Researcher: The target is profilin from Neobatrachia: MSWNDYINNFVDGTVCTDAVILSLSPPHGVWAGHSSGNLCSVTAQEITPLISKDRNQLFINGIVLGGVKCSVLRDLWNEDSQQCLDARTKSSDGGTTFNIHMVRTNQAIVILKGGNGIHGGQLSQKCFDTIKYLRGVGY

The starting nanobody, numbered sequentially along its chain, is: EVQLVESGGGLVQAGESLRLSCAASGSTSGLTMMGWYRQPPGKQREGVAAIFSRGLIGYAESVKGRFAISKANAKNTVYLQMNSLRPEDTAVYYCKVSRGFDEYWGQGTQVTVSS

A model of the two together, with the target as the first chain:
């Protein structure tokens, strides 16, 4: 079982079109990502604000993932039953924007990008049981 | 509602094998995960193995290479083949299935591995 198998489980081309799994701990190394997407290019510098204690800065400044600017929609990162954050990509030219669902486990951050017209609840439902299983085996 | 019936537990000696089964009945369309958890004596319940609807199979590190999970789709039944059993595998084993946010648990079956 490889981490690429988890990426293939998430990315179906409709609900979820891009995904990445990375270390929750610094230096936030990428374990696997969808090769044709941009999330696999996420950097430690981009992730550092996500895990900070100062959560208000996320709403004020937004976040950057794989070079793509996003606004933060909902921050449940420190909620024990959720441990997630929802964001939406920004468009500089009026193009389509996409929802982002980010979830932490004990060892990993999993980031999913939705297809056109997909909202955060559908992304959460897509990964919930897989993420819960990962937590249950210690990841 | 989904109902789960586990079977196959028992007392065995170290090095022996057991095969657990779990049959799901009721509203079983759209299940996204079927798997096994276990609760060792005096410890918290932990994940063992799972199959997901898109074919992903996961194992806990402590059982990789010894346990194998499989699924009979026509019967909505998941199996856990447990080989080379060790005393530390002693636990109540629970079947779990899920549909997105909804999860269902079996009542558990005892596996005891003596030295």
């Amino acid at each position: 079982m490889s981490w690429n198998d988890y990426i293939n489980n998430f990315v179906d081309g409709t609900v979820c079109t891009d995904a990445v799994i990375l270390s929750l701990s610094p230096p936030h190394g990428v374990w696997a990502g969808h090769s044709s997407g941009n999330l696999c290019s996420v950097t430690a510098q981009e992730i550092t604000p996500l895990i900070s204690k100062d959560r208000n800065q996320l709403f004020i400044n937004g976040i950057v993932l794989g070079g793509v600017k996003c606004s933060v929609l909902r921050d449940l990162w420190n909620e024990d039953s959720q441990q997630c954050l929802d964001a939406r990509t920004k468009s500089s030219d009026g193009g389509t924007t996409f929802n982002i669902h980010m979830v932490r486990t004990n060892q990993a951050i999993v980031i999913l990008k939705g297809g056109n017209g997909i909202h955060g609840g559908q992304l959460s439902q897509k990964c919930f049981d897989t993420i819960k299983y990962l937590r249950g085996v210690g990841y | 509602e989904v109902q789960l019936v586990e079977s196959g537990g028992g007392l065995v000696q170290a090095g022996e094998s057991l095969r657990l089964s779990c049959a799901a009945s009721g509203s079983t369309s759209g299940l996204t995960m079927m798997g096994w958890y276990r609760q060792p004596p005096g410890k918290q319940r932990e994940g063992v193995a799972a199959i997901f609807s898109r074919g992903l199979i996961g194992y806990a590190e402590s059982v990789k290479g010894r346990f194998a999970i499989s699924k009979a789709n026509a019967k909505n039944t998941v199996y856990l083949q447990m080989n080379s059993l060790r005393p530390e595998d002693t636990a109540v084993y629970y079947c779990k299935v899920s549909r997105g946010f909804d999860e269902y648990w079996g009542q558990g079956t005892q596996v005891t591995v003596s030295s």

Modeller: None of these binders has been made or tested; all structures and binding effects are predictions.

Researcher: What does A50I/F101R do in the first round?

Modeller: It comes out far behind the starting design in the prediction. Originally, A50 in the binder's CDR2 rests against target Y133, and F101 in CDR3 lies on target S124, Q125 and F128. The edits add bulk at one site and charge at the other, but the variant has no reliable docked position, so the cause is unclear.

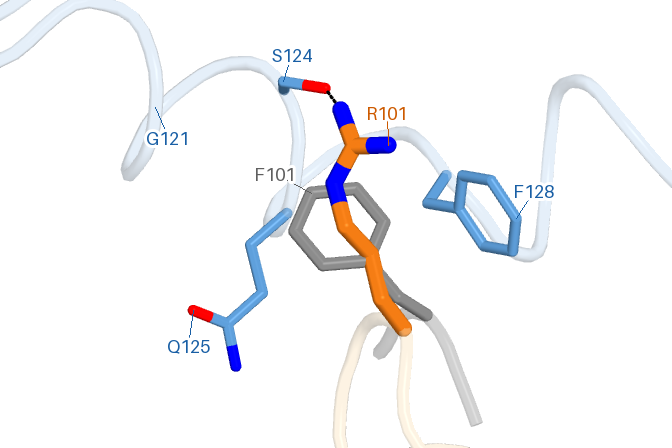
F101R near target S124, Q125 and F128, with the old side chain gray, the new one orange and target residues blue. In every panel, a dashed line is a polar contact in that particular model; only those that persist from model to model count as bonds in the text.

Researcher: And the same pair with a CDR1 edit, T32N/A50I/F101R?

Modeller: Predicted binding is improved, and this becomes the parent. Where T32 hydrogen-bonds only to target D129, N32 reaches N9, D129 and T130, plausibly because its amide both donates and accepts hydrogen bonds. The binder shifts, losing the backbone bond from framework G47 to target G136. I50 keeps the Y133 contact, while R101 hydrogen-bonds to S124, bonds to Q125 through its backbone and still lies on F128. Only T32N separates this variant from the previous one, so it makes the difference in this background.

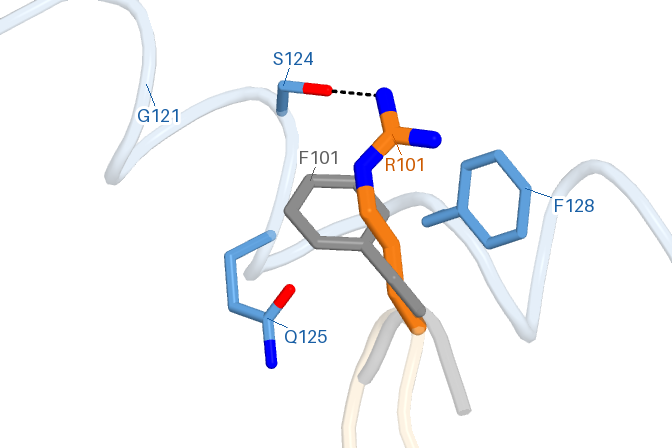
F101R beside target G121, S124, Q125 and F128.

Researcher: How does M33F/G58A fare?

Modeller: It is predicted to be strongly deleterious. In the parent, M33 of CDR1 fits against target D129 and Y133, and G58 of CDR2 just grazes M1 and Y133. No dependable complex emerges. A rigid ring may not fit where flexible methionine does, though G58A could also be responsible.

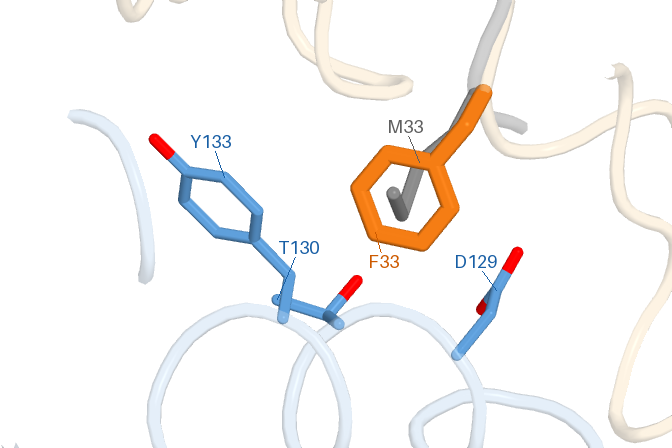
M33F overlaid on the parent's pose, near target D129, T130 and Y133.

Researcher: What about L56P/G58D, both in CDR2?

Modeller: That pair comes out ahead in the prediction and is carried forward. P56 keeps leucine's contacts with target M1 and D5 but gives up Y6. D58 settles against M1 and Y133 and hydrogen-bonds to Y133, whose hydroxyl is a good partner for a carboxylate. Binder R54 also regains a backbone hydrogen bond with target N9. The new contacts suggest that D58 helps, but neither edit appears alone.

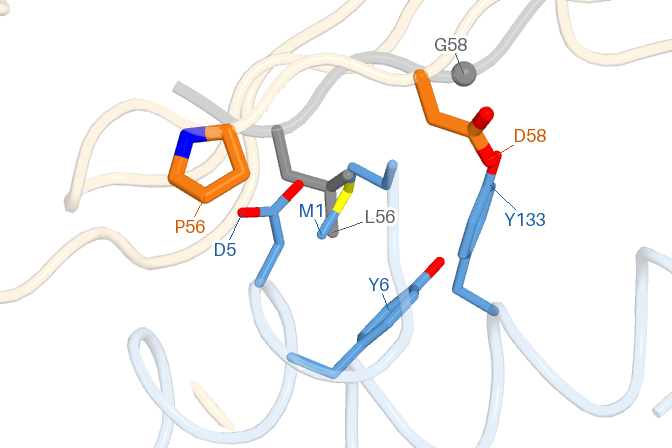
L56P/G58D with target M1, D5, Y6 and Y133.

Researcher: What happens with N32D/E103G?

Modeller: Predicted binding is sharply reduced, and the variant's placement is uncertain. Binder N32 bonds to target N9, D129 and T130; aspartate would lose the amide donor and put a negative charge beside D129. Glycine at CDR3 position 103 removes the salt bridge to target K132. Either change could be costly.

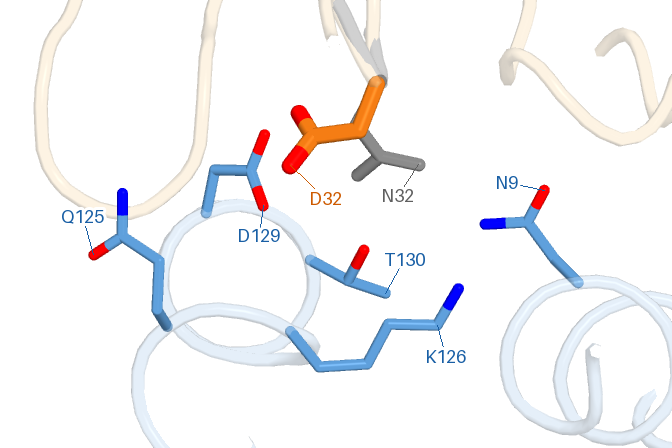
N32D superimposed on the parent's pose, among target N9, Q125, K126, D129 and T130.

Researcher: And D58W/S98H/R101V?

Modeller: The prediction puts it far behind, with no trustworthy binding arrangement. It replaces three hydrogen-bonding side chains in the parent: D58 bonds to target Y133, S98 in CDR3 to D129, and R101 to S124. Tryptophan and histidine need more room, and valine's side chain cannot hydrogen-bond, but their effects cannot be separated.

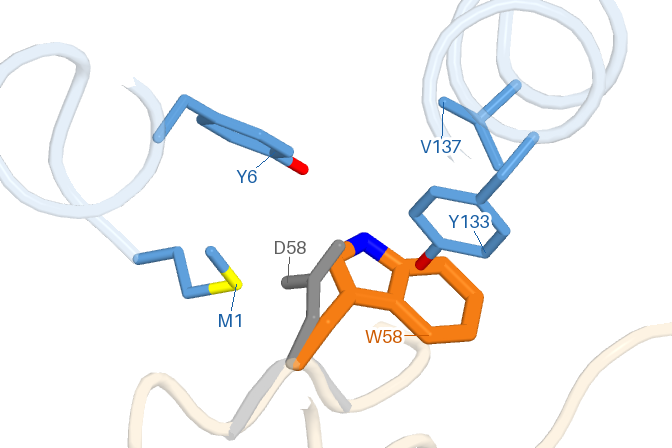
D58W placed on the parent's pose, near target M1, Y6, Y133 and V137.

Researcher: Where does S53R/I57P/G100T land?

Modeller: Far behind the parent in the prediction, without a convincing complex. S53 and I57 in CDR2 only brush target N9 and M1 respectively, while the backbone of G100 in CDR3 hydrogen-bonds to D129. Proline and threonine restrict backbone shape, so distorted loops are one possibility; arginine's bulk is another.

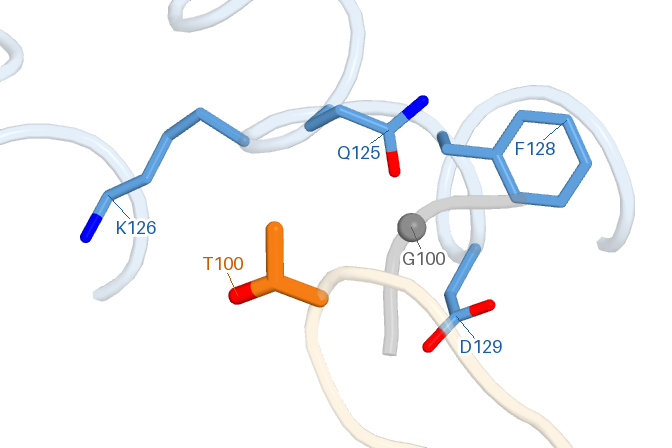
G100T near target Q125, K126, F128 and D129.

Researcher: What is the effect of P56S/D102Q?

Modeller: It is predicted to be beneficial and becomes the new parent. S56 still sits against target M1 and D5 and adds a hydrogen bond to N9. In CDR3, D102 scarcely reaches target Q125, whereas the longer, neutral Q102 hydrogen-bonds to it. Binder N32 and R54 lose their bonds to N9, and F52 loses contact with Y6. The two new polar contacts apparently outweigh those losses.

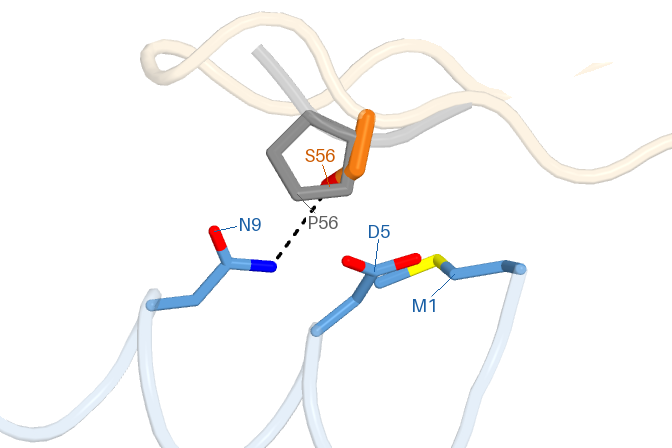
P56S with target M1, D5 and N9.

Researcher: How about D58I/Q102T?

Modeller: Predicted binding is reduced, and the binder docks differently. I58 lies against target M1, D5, Y6 and N9, giving up aspartate's contact and hydrogen bond with Y133. The shorter T102 loses the bond to Q125 and finds no stable partner. The added packing does not seem to repay the lost hydrogen bonds.

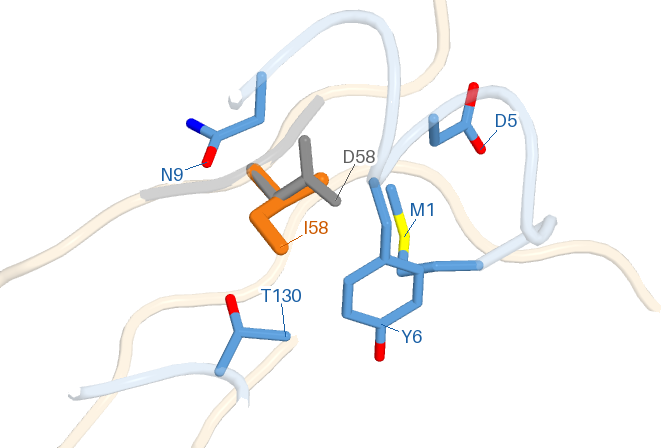
D58I near target M1, D5, Y6, N9 and T130, with the parent superimposed on the new pose.

Researcher: What does D58N/S98I/R101N give?

Modeller: A large reduction in predicted binding, with no well-defined pose. N58 keeps roughly aspartate's shape beside target Y133 but drops its charge. I98 removes the hydroxyl facing D129, and N101 is much shorter than the arginine spanning S124 and F128. This round cannot show whether the mild change at 58 is tolerated alone.

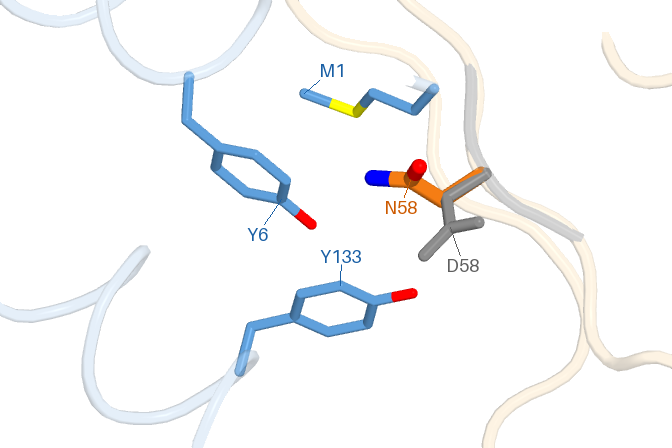
D58N overlaid on the parent's pose, beside target M1, Y6 and Y133.

Researcher: And F52W/D58Y/G100A?

Modeller: These edits are predicted to be highly deleterious. The parent's F52, in CDR2, nestles against target M1, N9 and T130, and D58 also touches M1. Enlarging both might crowd that patch, while alanine might disturb the backbone bond from G100 to D129. Both ideas are tentative, since the variant cannot be placed reliably.

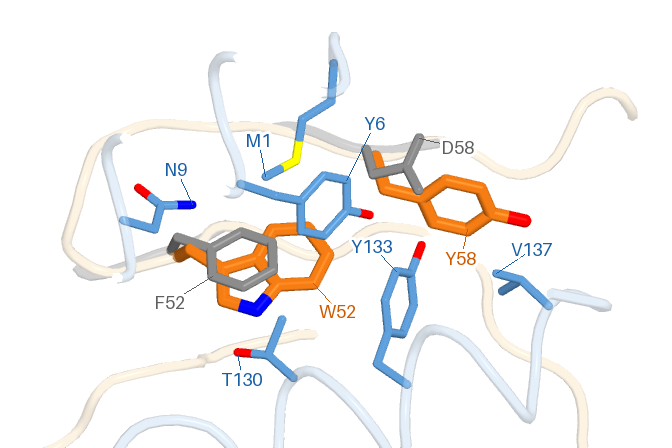
F52W/D58Y set onto the parent's pose, among target M1, Y6, N9, T130, Y133 and V137.

Researcher: What about N32T/S56L/R101Y?

Modeller: It comes out far behind in the prediction. T32 keeps the hydrogen bond to target D129 but loses T130. L56 gains contact with Y6 and loses the bond to N9. Y101 still bonds to S124 and covers Q125 and F128, but the backbone bonds from binder positions 99 and 101 to Q125 disappear. Binder F52 also leaves M1 and N9. A thinner hydrogen-bond network is a likely explanation.

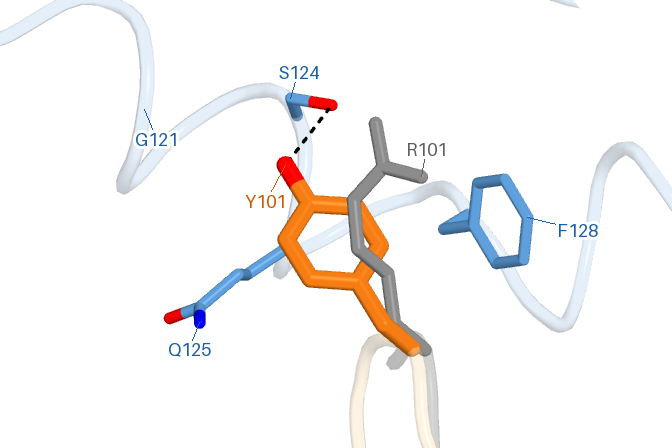
R101Y with target G121, S124, Q125 and F128.

Researcher: How does I50F/S98E compare?

Modeller: Predicted binding is greatly reduced, and no credible docking results. Binder I50 already rests on target Y133, and a ring may be too large there. Glutamate at 98 would replace serine's hydrogen bond to target D129 with a neighbouring like charge, which could repel it.

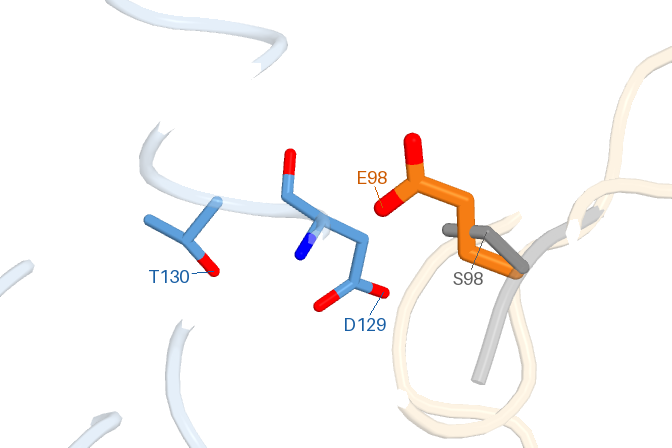
S98E superimposed on the parent's pose, near target D129 and T130.

Researcher: And I57L/S98H?

Modeller: This falls far behind in the prediction, with the complex unresolved. I57L is a conservative swap at a binder position that hardly meets target M1. Suspicion therefore leans toward histidine, which puts a ring where small serine fits against D129. Every variant replacing S98 fares badly, although each carries other edits too.

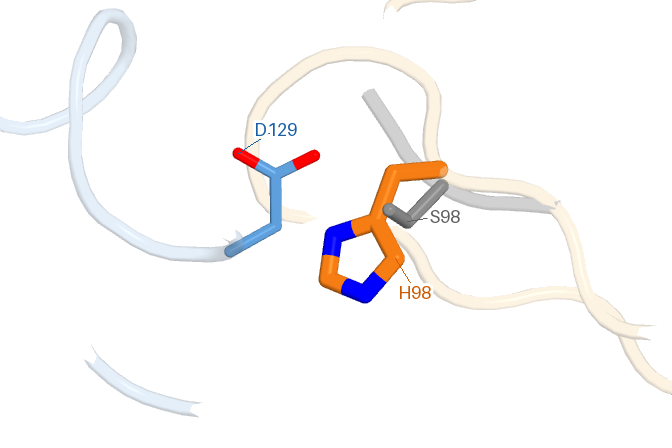
S98H placed on the parent's pose, beside target D129.

Researcher: What comes of S56I/R99K/R101F?

Modeller: The combination is predicted to be strongly deleterious. I56 keeps the contacts with target M1 and D5 but loses the bond to N9. In CDR3, K99 loses the backbone bond to Q125 and only skims D129. F101 covers S124, Q125 and F128 without arginine's hydrogen bonds. Binder G100 and Q102 also lose their bonds, to D129 and Q125. Although N32 regains N9 and F52 regains Y6, the loss of CDR3's polar anchors probably dominates.

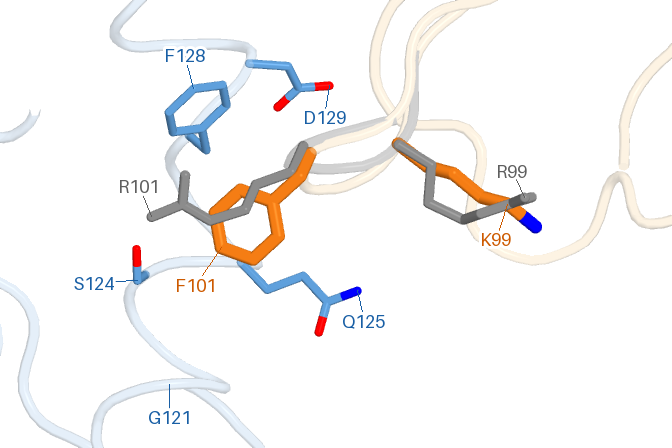
R99K/R101F near target G121, S124, Q125, F128 and D129.

Researcher: What about S56N/R101V/Q102H?

Modeller: Predicted binding drops steeply, leaving no reliable pose. The parent's S56, R101 and Q102 hydrogen-bond to target N9, S124 and Q125 respectively. Valine's side chain cannot do so, and asparagine and histidine would present their polar groups differently, but no single edit can be blamed.

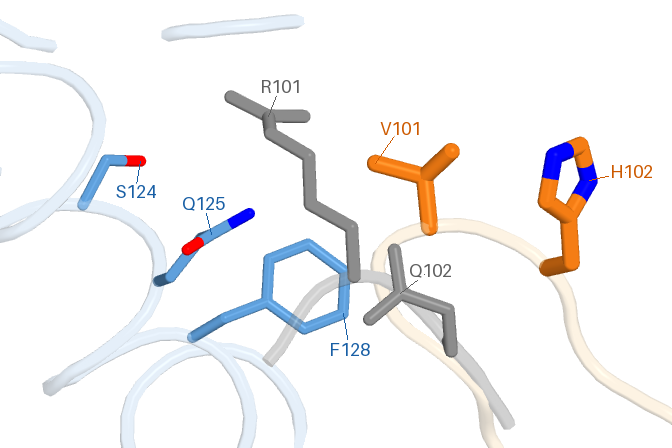
R101V/Q102H with target S124, Q125 and F128.

Researcher: Which design is best overall?

Modeller: The parent from round eight, carrying T32N/A50I/L56S/G58D/F101R/D102Q. It comes out far ahead of the start in the prediction, and its interface is modelled with confidence.

Its sequence is: EVQLVESGGGLVQAGESLRLSCAASGSTSGLNMMGWYRQPPGKQREGVAIIFSRGSIDYAESVKGRFAISKANAKNTVYLQMNSLRPEDTAVYYCKVSRGRQEYWGQGTQVTVSS

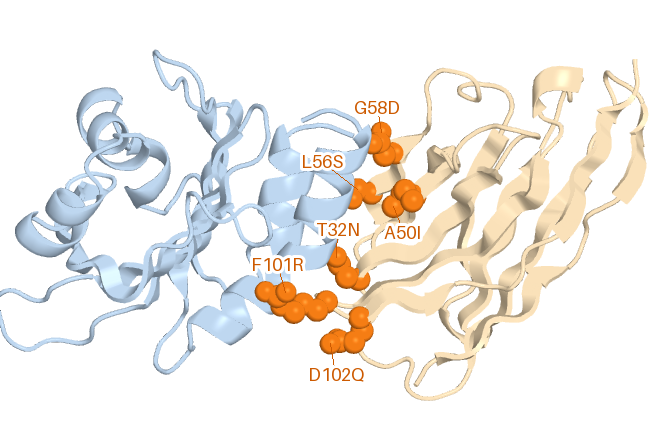
The whole final complex, with the target pale blue, the binder pale orange and side chains that differ from the start as orange spheres.

Researcher: What does this target want from a binder?

Modeller: The predictions favor a hydrogen-bond network along the target helix running from S124 to Y133. Target D129 is the hub, bonded by the amide of binder N32, the small hydroxyl of S98 and the backbone of G100. Target S124 and Q125 suit long polar side chains at 101 and 102, helped by backbone bonds from R99 and R101. An acid at 103 pairs with target K132.

Target Y133 takes medium-sized hydrophobic residues, M33 and I50, plus a hydrogen bond from D58. Toward the target's N-terminus, binder F52 fills the space by M1, N9 and T130, small polar S56 bonds to N9, and R54 bonds to the backbone of N8 and V11.

The predictions argue against acids facing D129, larger side chains at 33, 52, 98 and 100, and trading hydrogen bonds for hydrophobic contact at 56, 58 and 101. These preferences come from combined edits, so they are firmer as a pattern than at any single position.